# Shaping a nanobody interface against a Streptomyces recombinase-family protein

The target is a Streptomyces protein containing a resolvase/invertase-type recombinase catalytic domain, and the sequence used here may represent one domain of it. The site combines a largely hydrophobic helical surface with a glutamate-bearing strand and the loop that follows it.

Target sequence: MTNQELPLIYGYMRVPRSHTDEELLALERGLQRFAASEGYQYATTFQEFVPGCTGAFGALVAELTRVGGRHVVVPTIDHLALHPLLQVHMLAKLELDAGAEVFEVVES

Starting nanobody (VHH), 119 residues: EVQLVESGGGVVQPGGSLRLSCAASGSVSGIQTMYWYRQAAGIERELIATINIDDSPNYVDSVKGRFTISRDNSENTMYLQMNSLRAEDTGLYYCAADLKVRRRYKVYWGQGTLVTVSS

Modelled complex:
């Protein structure tokens, strides 16, 4: 019997060129494990491949707005951005545009 | 939960000064970074300055040297001193703050205070 009432959570991660396929799968499994342990239904992962780009982030915001989603999980907060101004801006934009909050798997 | 209330907006002439305040109340112990945004008519909100819990400020280039952000952690209040104001600084100024509770980051917004720079 499938539960239809669990809130959705979306993953977001940056994919450095130096990561192996095994490292990427481990990061994504970490996001999925967080979702299960916290009582969320894991929806999908948005992956950003190009440093400095936010195309996948824009797609994430659009999807959250479309479905009324309010939850995002990242491996660490630095996956949003390393630069403090951009990191703050992305957190603020998730709240402003989608009403979404962010969880990190690894507490920093 | 946190509430943010901005004050200090008004009408000034070009070259004038204003000091904005943002008072935080509620469950304020988790506040990390506080920030100022502004929004001109027909434009998306623009981040202009941040101040970390250790009082480290950051500014966008358009306000560097003219605006000074500061915070008083004992009063949970942030300030923006705006000098040498220009017509393009006209807009709604919003205070925002991020809270971290363990692994969760949540952003709170104020309601905005209007700054009008006109001759």
């Amino acid at each position: 019997m499938t539960n239809q009432e669990l809130p959705l959570i979306y993953g977001y991660m940056r994919v450095p060129r130096s990561h192996t396929d095994e490292e990427l799968l481990a990061l994504e499994r970490g996001l999925q494990r967080f979702a299960a342990s916290e009582g969320y239904q894991y929806a999908t992962t948005f992956q950003e491949f190009v440093p400095g780009c936010t195309g996948a982030f824009g797609a994430l915001v659009a999807e959250l707005t479309r479905v009324g989603g309010r939850h995002v999980v990242v491996p660490t907060i630095d996956h949003l951005a390393l630069h403090p101004l951009l990191q703050v801006h992305m957190l603020a934009k998730l709240e402003l545009d989608a009403g979404a909050e962010v969880f990190e798997v690894v507490e920093s | 939960e946190v509430q943010l209330v901005e004050s200090g907006g008004g009408v000034v002439q070009p070259g004038g000064s204003l000091r904005l305040s943002c008072a935080a109340s509620g469950s304020v112990s988790g506040i990390q970074t506080m920030y100022w945004y502004r929004q001109a008519a027909g434009i998306e909100r623009e981040l202009i300055a941040t101040i970390n819990i250790d009082d480290s400020p950051n500014y966008v280039d358009s306000v560097k040297g003219r605006f000074t952000i500061s915070r008083d952690n004992s009063e949970n209040t942030m300030y923006l001193q705006m000098n040498s104001l220009r017509a393009e600084d006209t807009g709604l100024y919003y205070c925002a703050a991020d809270l971290k509770v363990r692994r969760r980051y949540k952003v709170y917004w104020g309601q905005g205070t209007l700054v009008t720079v006109s001759s």

Numbering is sequential along each chain and follows no antibody scheme. Residues belong to the binder unless marked as the target's. All structures and outcomes described here come from computation, and none has been measured.

In the starting model, the framework, CDR1 and CDR2 meet the helical surface around target Leu85, Val88, His89, Ala92 and Leu96. CDR3 also touches this surface and runs alongside the strand from target Glu101 to Glu104. The starting design serves as the first lead.

## Trial 1: N58H

N58H scores level with the current lead and is not retained. Asn58 in CDR2 rests against target Leu85, whereas histidine only grazes it. This loosening has no evident cost.

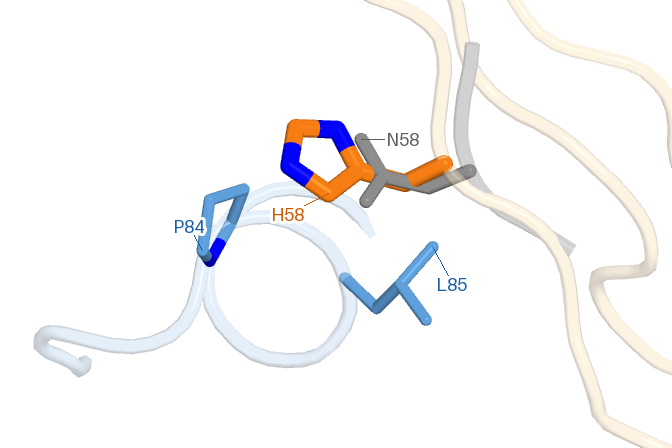
N58H beside target Pro84 and Leu85, with the old side chain in gray, the new one in orange and target residues in blue. The close-ups each come from a single predicted structure, whose polar contacts are dashed; some don't hold up in repeat predictions, and the text doesn't count them.

## Trial 2: D98W and R104L

The predicted effect of D98W with R104L, both in CDR3, is negative. Trp98 presses against target Val88 and Leu91, which aspartate hardly reached. Leu104 still contacts target Glu101 and Phe103 but cannot form arginine's salt bridge to the glutamate. Lys100 gains a hydrogen bond to target Ser108, while Arg103 and Val107 lose some packing. The missing charge is a plausible cause, although neither mutation is isolated.

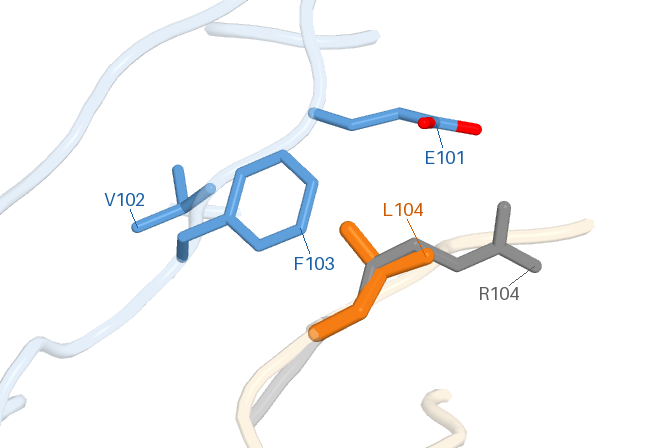
R104L beside target Glu101, Val102 and Phe103.

## Trial 3: R104W and V107R

Combining R104W with V107R scores far below the current lead. The variant cannot be placed reliably on the target, so its contacts are unknown. Tryptophan removes the charge facing target Glu101, and arginine may fit poorly where the compact Val107 lay against target Leu91, Ala92 and Glu95.

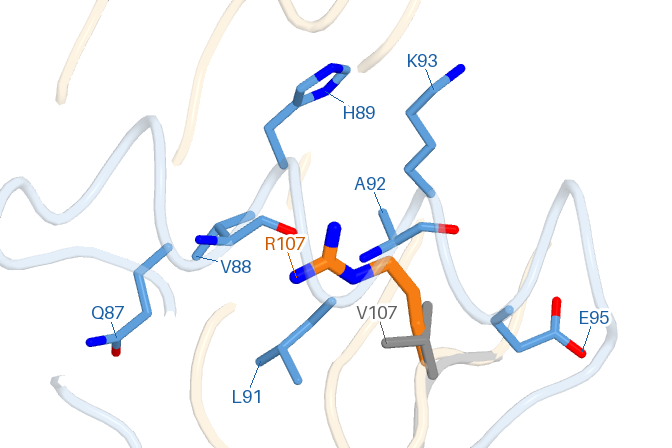
V107R, laid onto the earlier design's pose, near target Val88, Leu91, Ala92 and Glu95.

## Trial 4: R104K

R104K has a neutral predicted effect, and arginine stays. Lysine preserves both the salt bridge to target Glu101 and the contact with target Phe103, while Tyr35 gains contact with target Ala92. Either long, positively charged side chain appears to serve here.

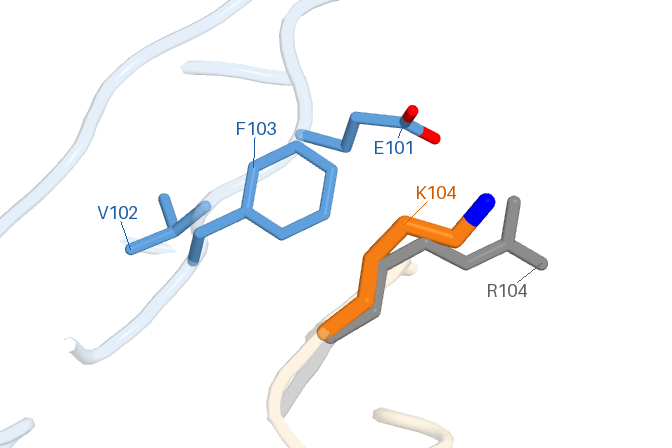
R104K alongside target Glu101, Val102 and Phe103.

## Trial 5: R104Y and V107A

For R104Y with V107A, the predicted effect is strongly negative. Tyr104 replaces the salt bridge to target Glu101 with a hydrogen bond. Ala107 still touches target Glu95 but no longer reaches target Leu91 or Ala92, and Trp109 loses its hydrogen bond to target Glu95. Lost charge pairing and thinner hydrophobic packing may both contribute.

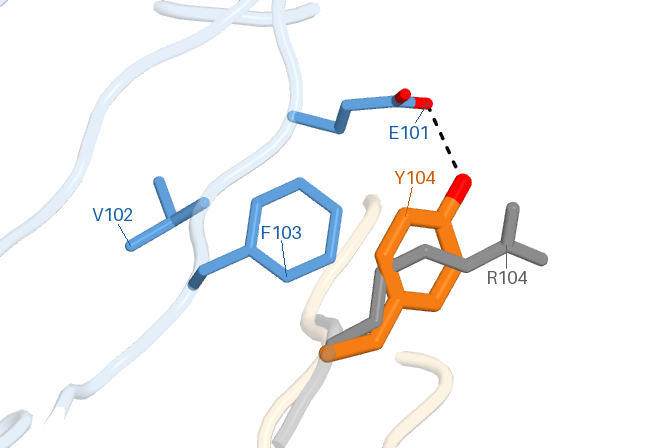
R104Y next to target Glu101, Val102 and Phe103.

## Trial 6: Q32E and R102G

Q32E and R102G together score about the same as the current lead, which stands. Position 32 in CDR1 makes no persistent target contact with either side chain, and position 102 in CDR3 only brushes target Glu107 before and after. Their peripheral location probably explains the tolerance.

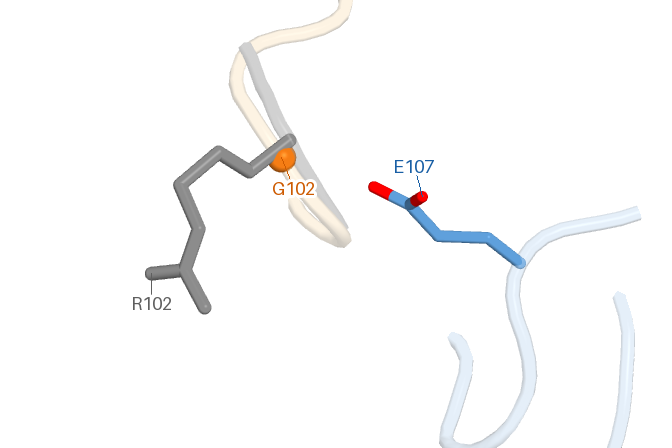
R102G near target Glu107.

## Trial 7: T50W

T50W, a single mutation in CDR2, scores far below the current lead. Tryptophan keeps threonine's contact with target Leu85, but packing is lost between Asn58 and that leucine, Tyr37 and target Ala92, and Val107 and target Glu95. Such scattered losses suggest that the bulky ring disturbs how the nanobody sits on the helical surface.

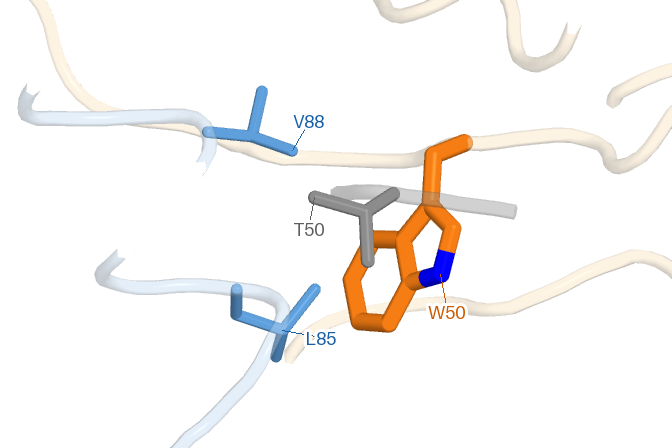
T50W beside target Leu85 and Val88.

## Trial 8: K106T

The predicted effect of K106T is positive, and this variant becomes the current lead. Lys106 in CDR3 scarcely meets target Glu101 despite their opposite charges, whereas threonine hydrogen-bonds to it. Tyr35 also gains contact with target Ala92, and Thr50 with target Val88. Because β-branched residues favor an extended backbone, threonine may help hold CDR3 along the target strand.

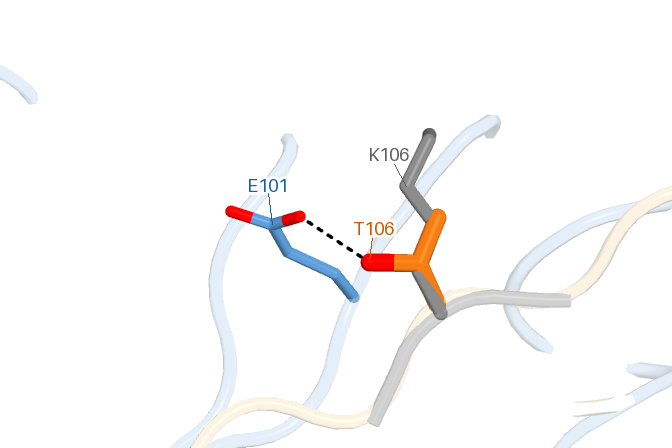
K106T next to target Glu101.

## Trial 9: N58H and T106Q

N58H with T106Q scores below the current lead. Histidine contacts target Pro84 and Leu85, as asparagine does in this lead, and Gln106 keeps the hydrogen bond to target Glu101. The contacts therefore do not explain the decline. Since N58H was neutral earlier, the more flexible glutamine is the likelier cause.

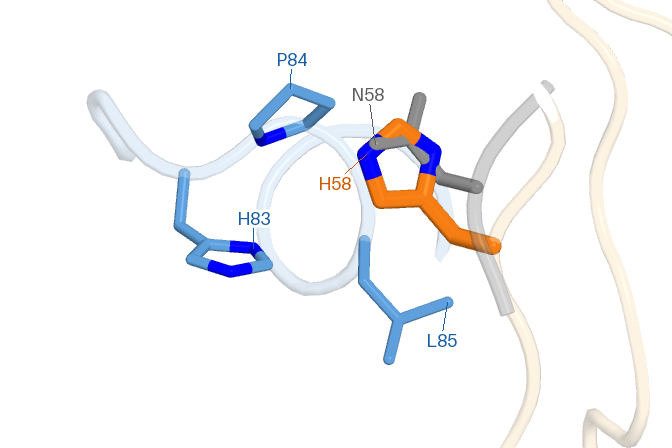
N58H near target His83, Pro84 and Leu85.

## Trial 10: N58S and R104N

Pairing N58S with R104N has a strongly negative predicted effect. No dependable model of the complex emerges. Serine offers less surface to target Pro84 and Leu85, and asparagine lacks the charge that paired with target Glu101, but either explanation remains an inference.

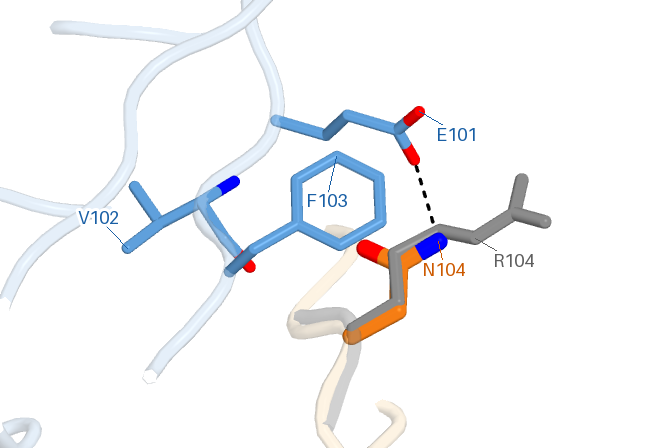
R104N with target Glu101, Val102 and Phe103.

## Trial 11: T33D and Y59L

With T33D in CDR1 and Y59L in CDR2, the design scores below the current lead. Position 33 stays against target Val88, and position 59 remains at the fringe of target Leu85. Tyr35 loses contact with target Ala92, a change that does not reveal which mutation is responsible.

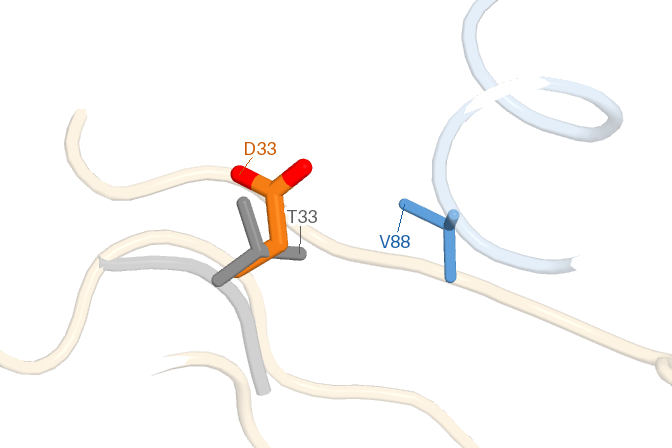
T33D beside target Val88.

## Trial 12: R103I and R104W

R103I with R104W scores far below the current lead. The variant's placement is too uncertain for its contacts to be read. In the lead, Arg103 lies against target Glu104 and Glu107, while Arg104 pairs with target Glu101. Hydrophobic replacements probably suit this acidic stretch poorly.

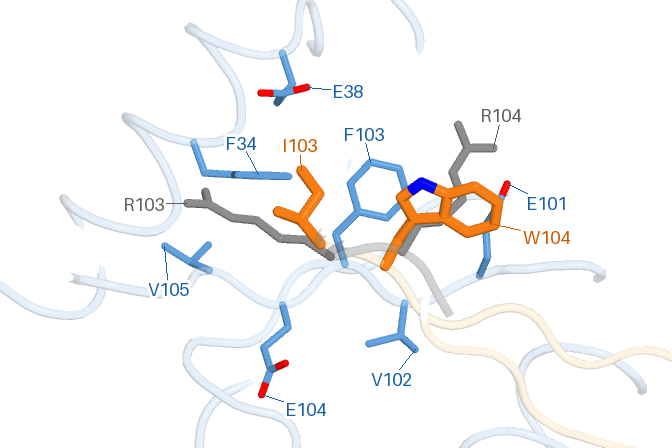
R103I and R104W near target Phe34, Glu38 and the segment from Glu101 to Val105.

## Trial 13: R102H and R103L

The predicted effect of R102H with R103L is strongly negative. Position 102 remains marginal to target Glu107. Leu103 keeps the main-chain hydrogen bond to target Glu104 and the contact with target Glu107, but loses packing against the former and the hydrogen bond to the backbone of target Val105. Given the earlier tolerance of Gly102, the loss of Arg103 is the more probable cause.

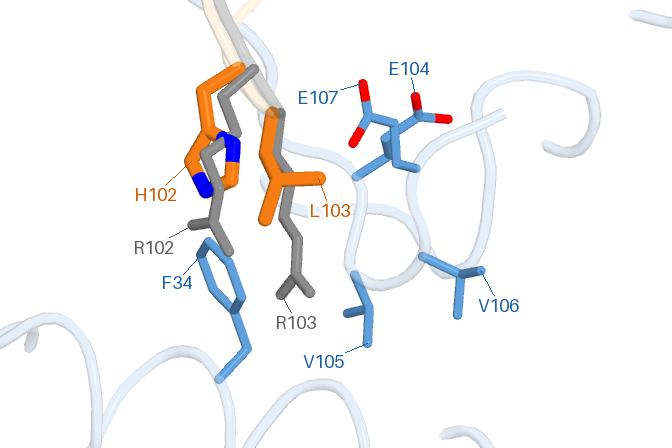
R103L and R102H near target Phe34 and the segment from Glu104 to Glu107.

## Trial 14: R104V and Y105K

R104V and Y105K together score far below the current lead. Valine gives up the salt bridge to target Glu101. Lys105 retains the main-chain bond to target Val102 and contact with target Ile77 and Leu91, but loses tyrosine's packing and hydrogen bond with target Glu104. Tyr37 also loses its bond to target His89, and Tyr35 its contact with target Ala92. A positive charge at 105 apparently cannot compensate for removing both the arginine and the aromatic ring.

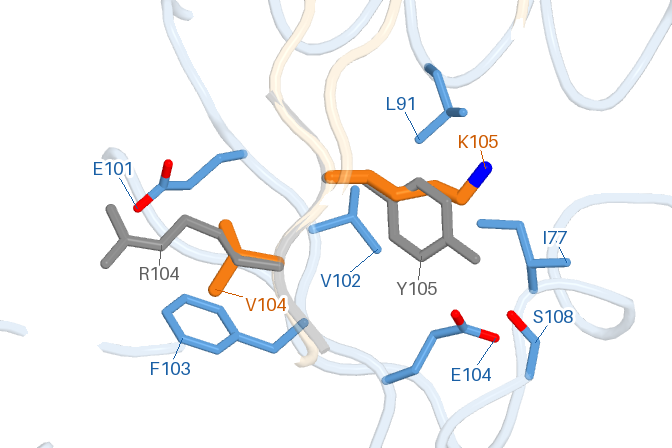
Y105K and R104V among target Ile77, Leu91, Glu101 to Glu104, and Ser108.

## Trial 15: K100Y and R104T

For K100Y with R104T, the predicted effect is negative. Tyr100 in CDR3 exchanges lysine's salt bridge to target Glu104 for a hydrogen bond, and lies against target Glu104 and Glu107. Thr104 keeps its packing but forms no salt bridge to target Glu101, and Arg103 loses packing against target Glu104. The loss of Arg104 fits the earlier pattern, although this pair cannot separate the effects.

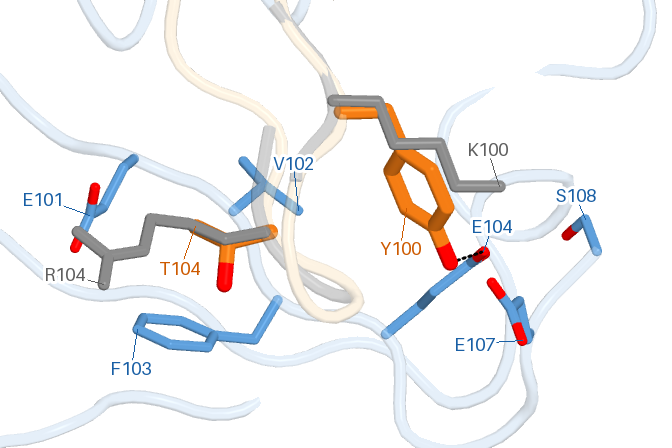
K100Y and R104T alongside target Glu101 to Glu104, Glu107 and Ser108.

## Trial 16: D98T and K100Y

D98T with K100Y scores above the current lead, and both mutations are carried forward. Tyr100 again replaces the salt bridge to target Glu104 with a hydrogen bond and packing, this time with Arg104 intact. Thr98 only skims target Leu91, but it removes a negative charge near hydrophobic target Val88 and Leu91, which may be favorable. Neither mutation can be credited alone.

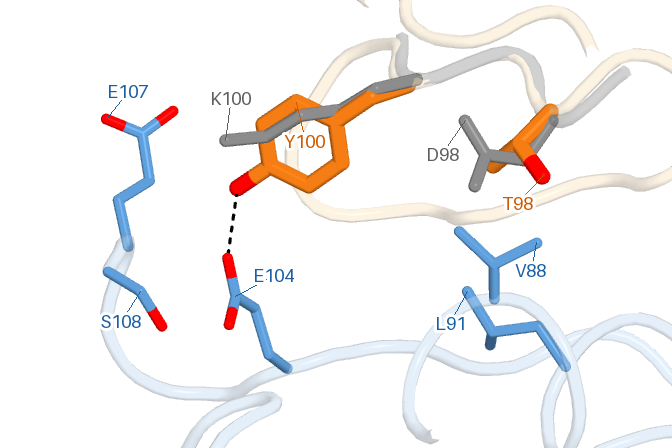
K100Y and D98T near target Val88, Leu91, Glu104, Glu107 and Ser108.

## Trial 17: T33D and N58H

Together, T33D and N58H have a positive predicted effect and join the current lead. Asp33 keeps the contact with target Val88, while His58 covers target Pro84 and Leu85, where asparagine in the preceding lead met only the leucine. Leu47 extends its contacts to target Val88 and His89, although Arg103 loses packing against target Glu104. Broader coverage of the helical surface may explain the gain. Each mutation appeared earlier in an unfavorable pair, so partners and background seem to matter.

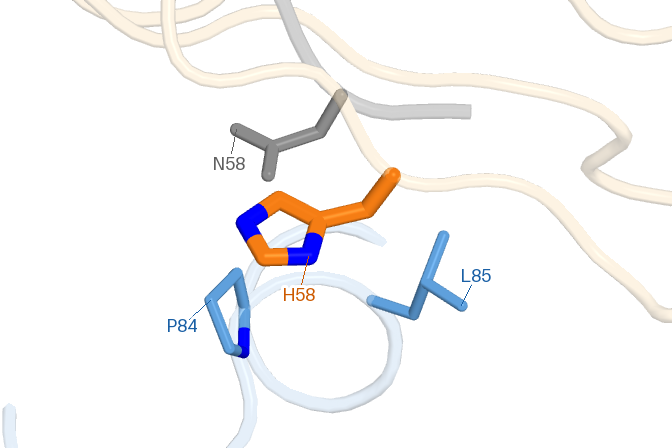
N58H beside target Pro84 and Leu85.

## The final design and the target's preferences

The best design carries T33D, N58H, D98T, K100Y and K106T. It scores far above the starting nanobody, and its interface is predicted with confidence.

Final sequence: EVQLVESGGGVVQPGGSLRLSCAASGSVSGIQDMYWYRQAAGIERELIATINIDDSPHYVDSVKGRFTISRDNSENTMYLQMNSLRAEDTGLYYCAATLYVRRRYTVYWGQGTLVTVSS

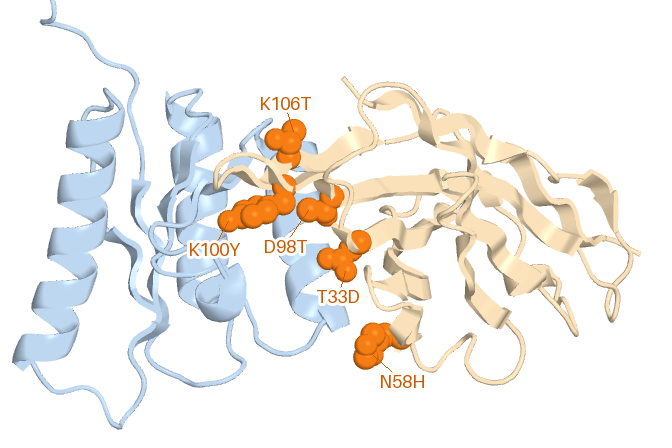
The whole final complex, with the target in pale blue, the binder in pale orange and side chains that differ from the start as orange spheres.

On the helical surface, the predictions favor closely fitting side chains. Tyr35, Tyr37, Arg45, Leu47, Thr50, Val107 and Trp109 cover the stretch from target Leu85 to Leu96, although only positions 50 and 107 among these were varied. Asp33 and His58 are favored as a pair beside target Val88, Pro84 and Leu85.

Along the strand, the predictions favor main-chain pairing through positions 103 and 105, with arginine at 103 near the target's glutamates and a long, positive side chain at 104 facing target Glu101. Tyrosine suits position 105, where it meets target Ile77 and Leu91 while hydrogen-bonding to target Glu104. Tyr100 is favored together with Thr98. Threonine is preferred at 106, perhaps for its shape, since its hydrogen bond is not among the final contacts.

The changes to avoid, on these predictions, are tryptophan's bulk at 50 and, less certainly because they came in pairs, uncharged residues at 103 or 104, lysine at 105, and alanine or arginine at 107.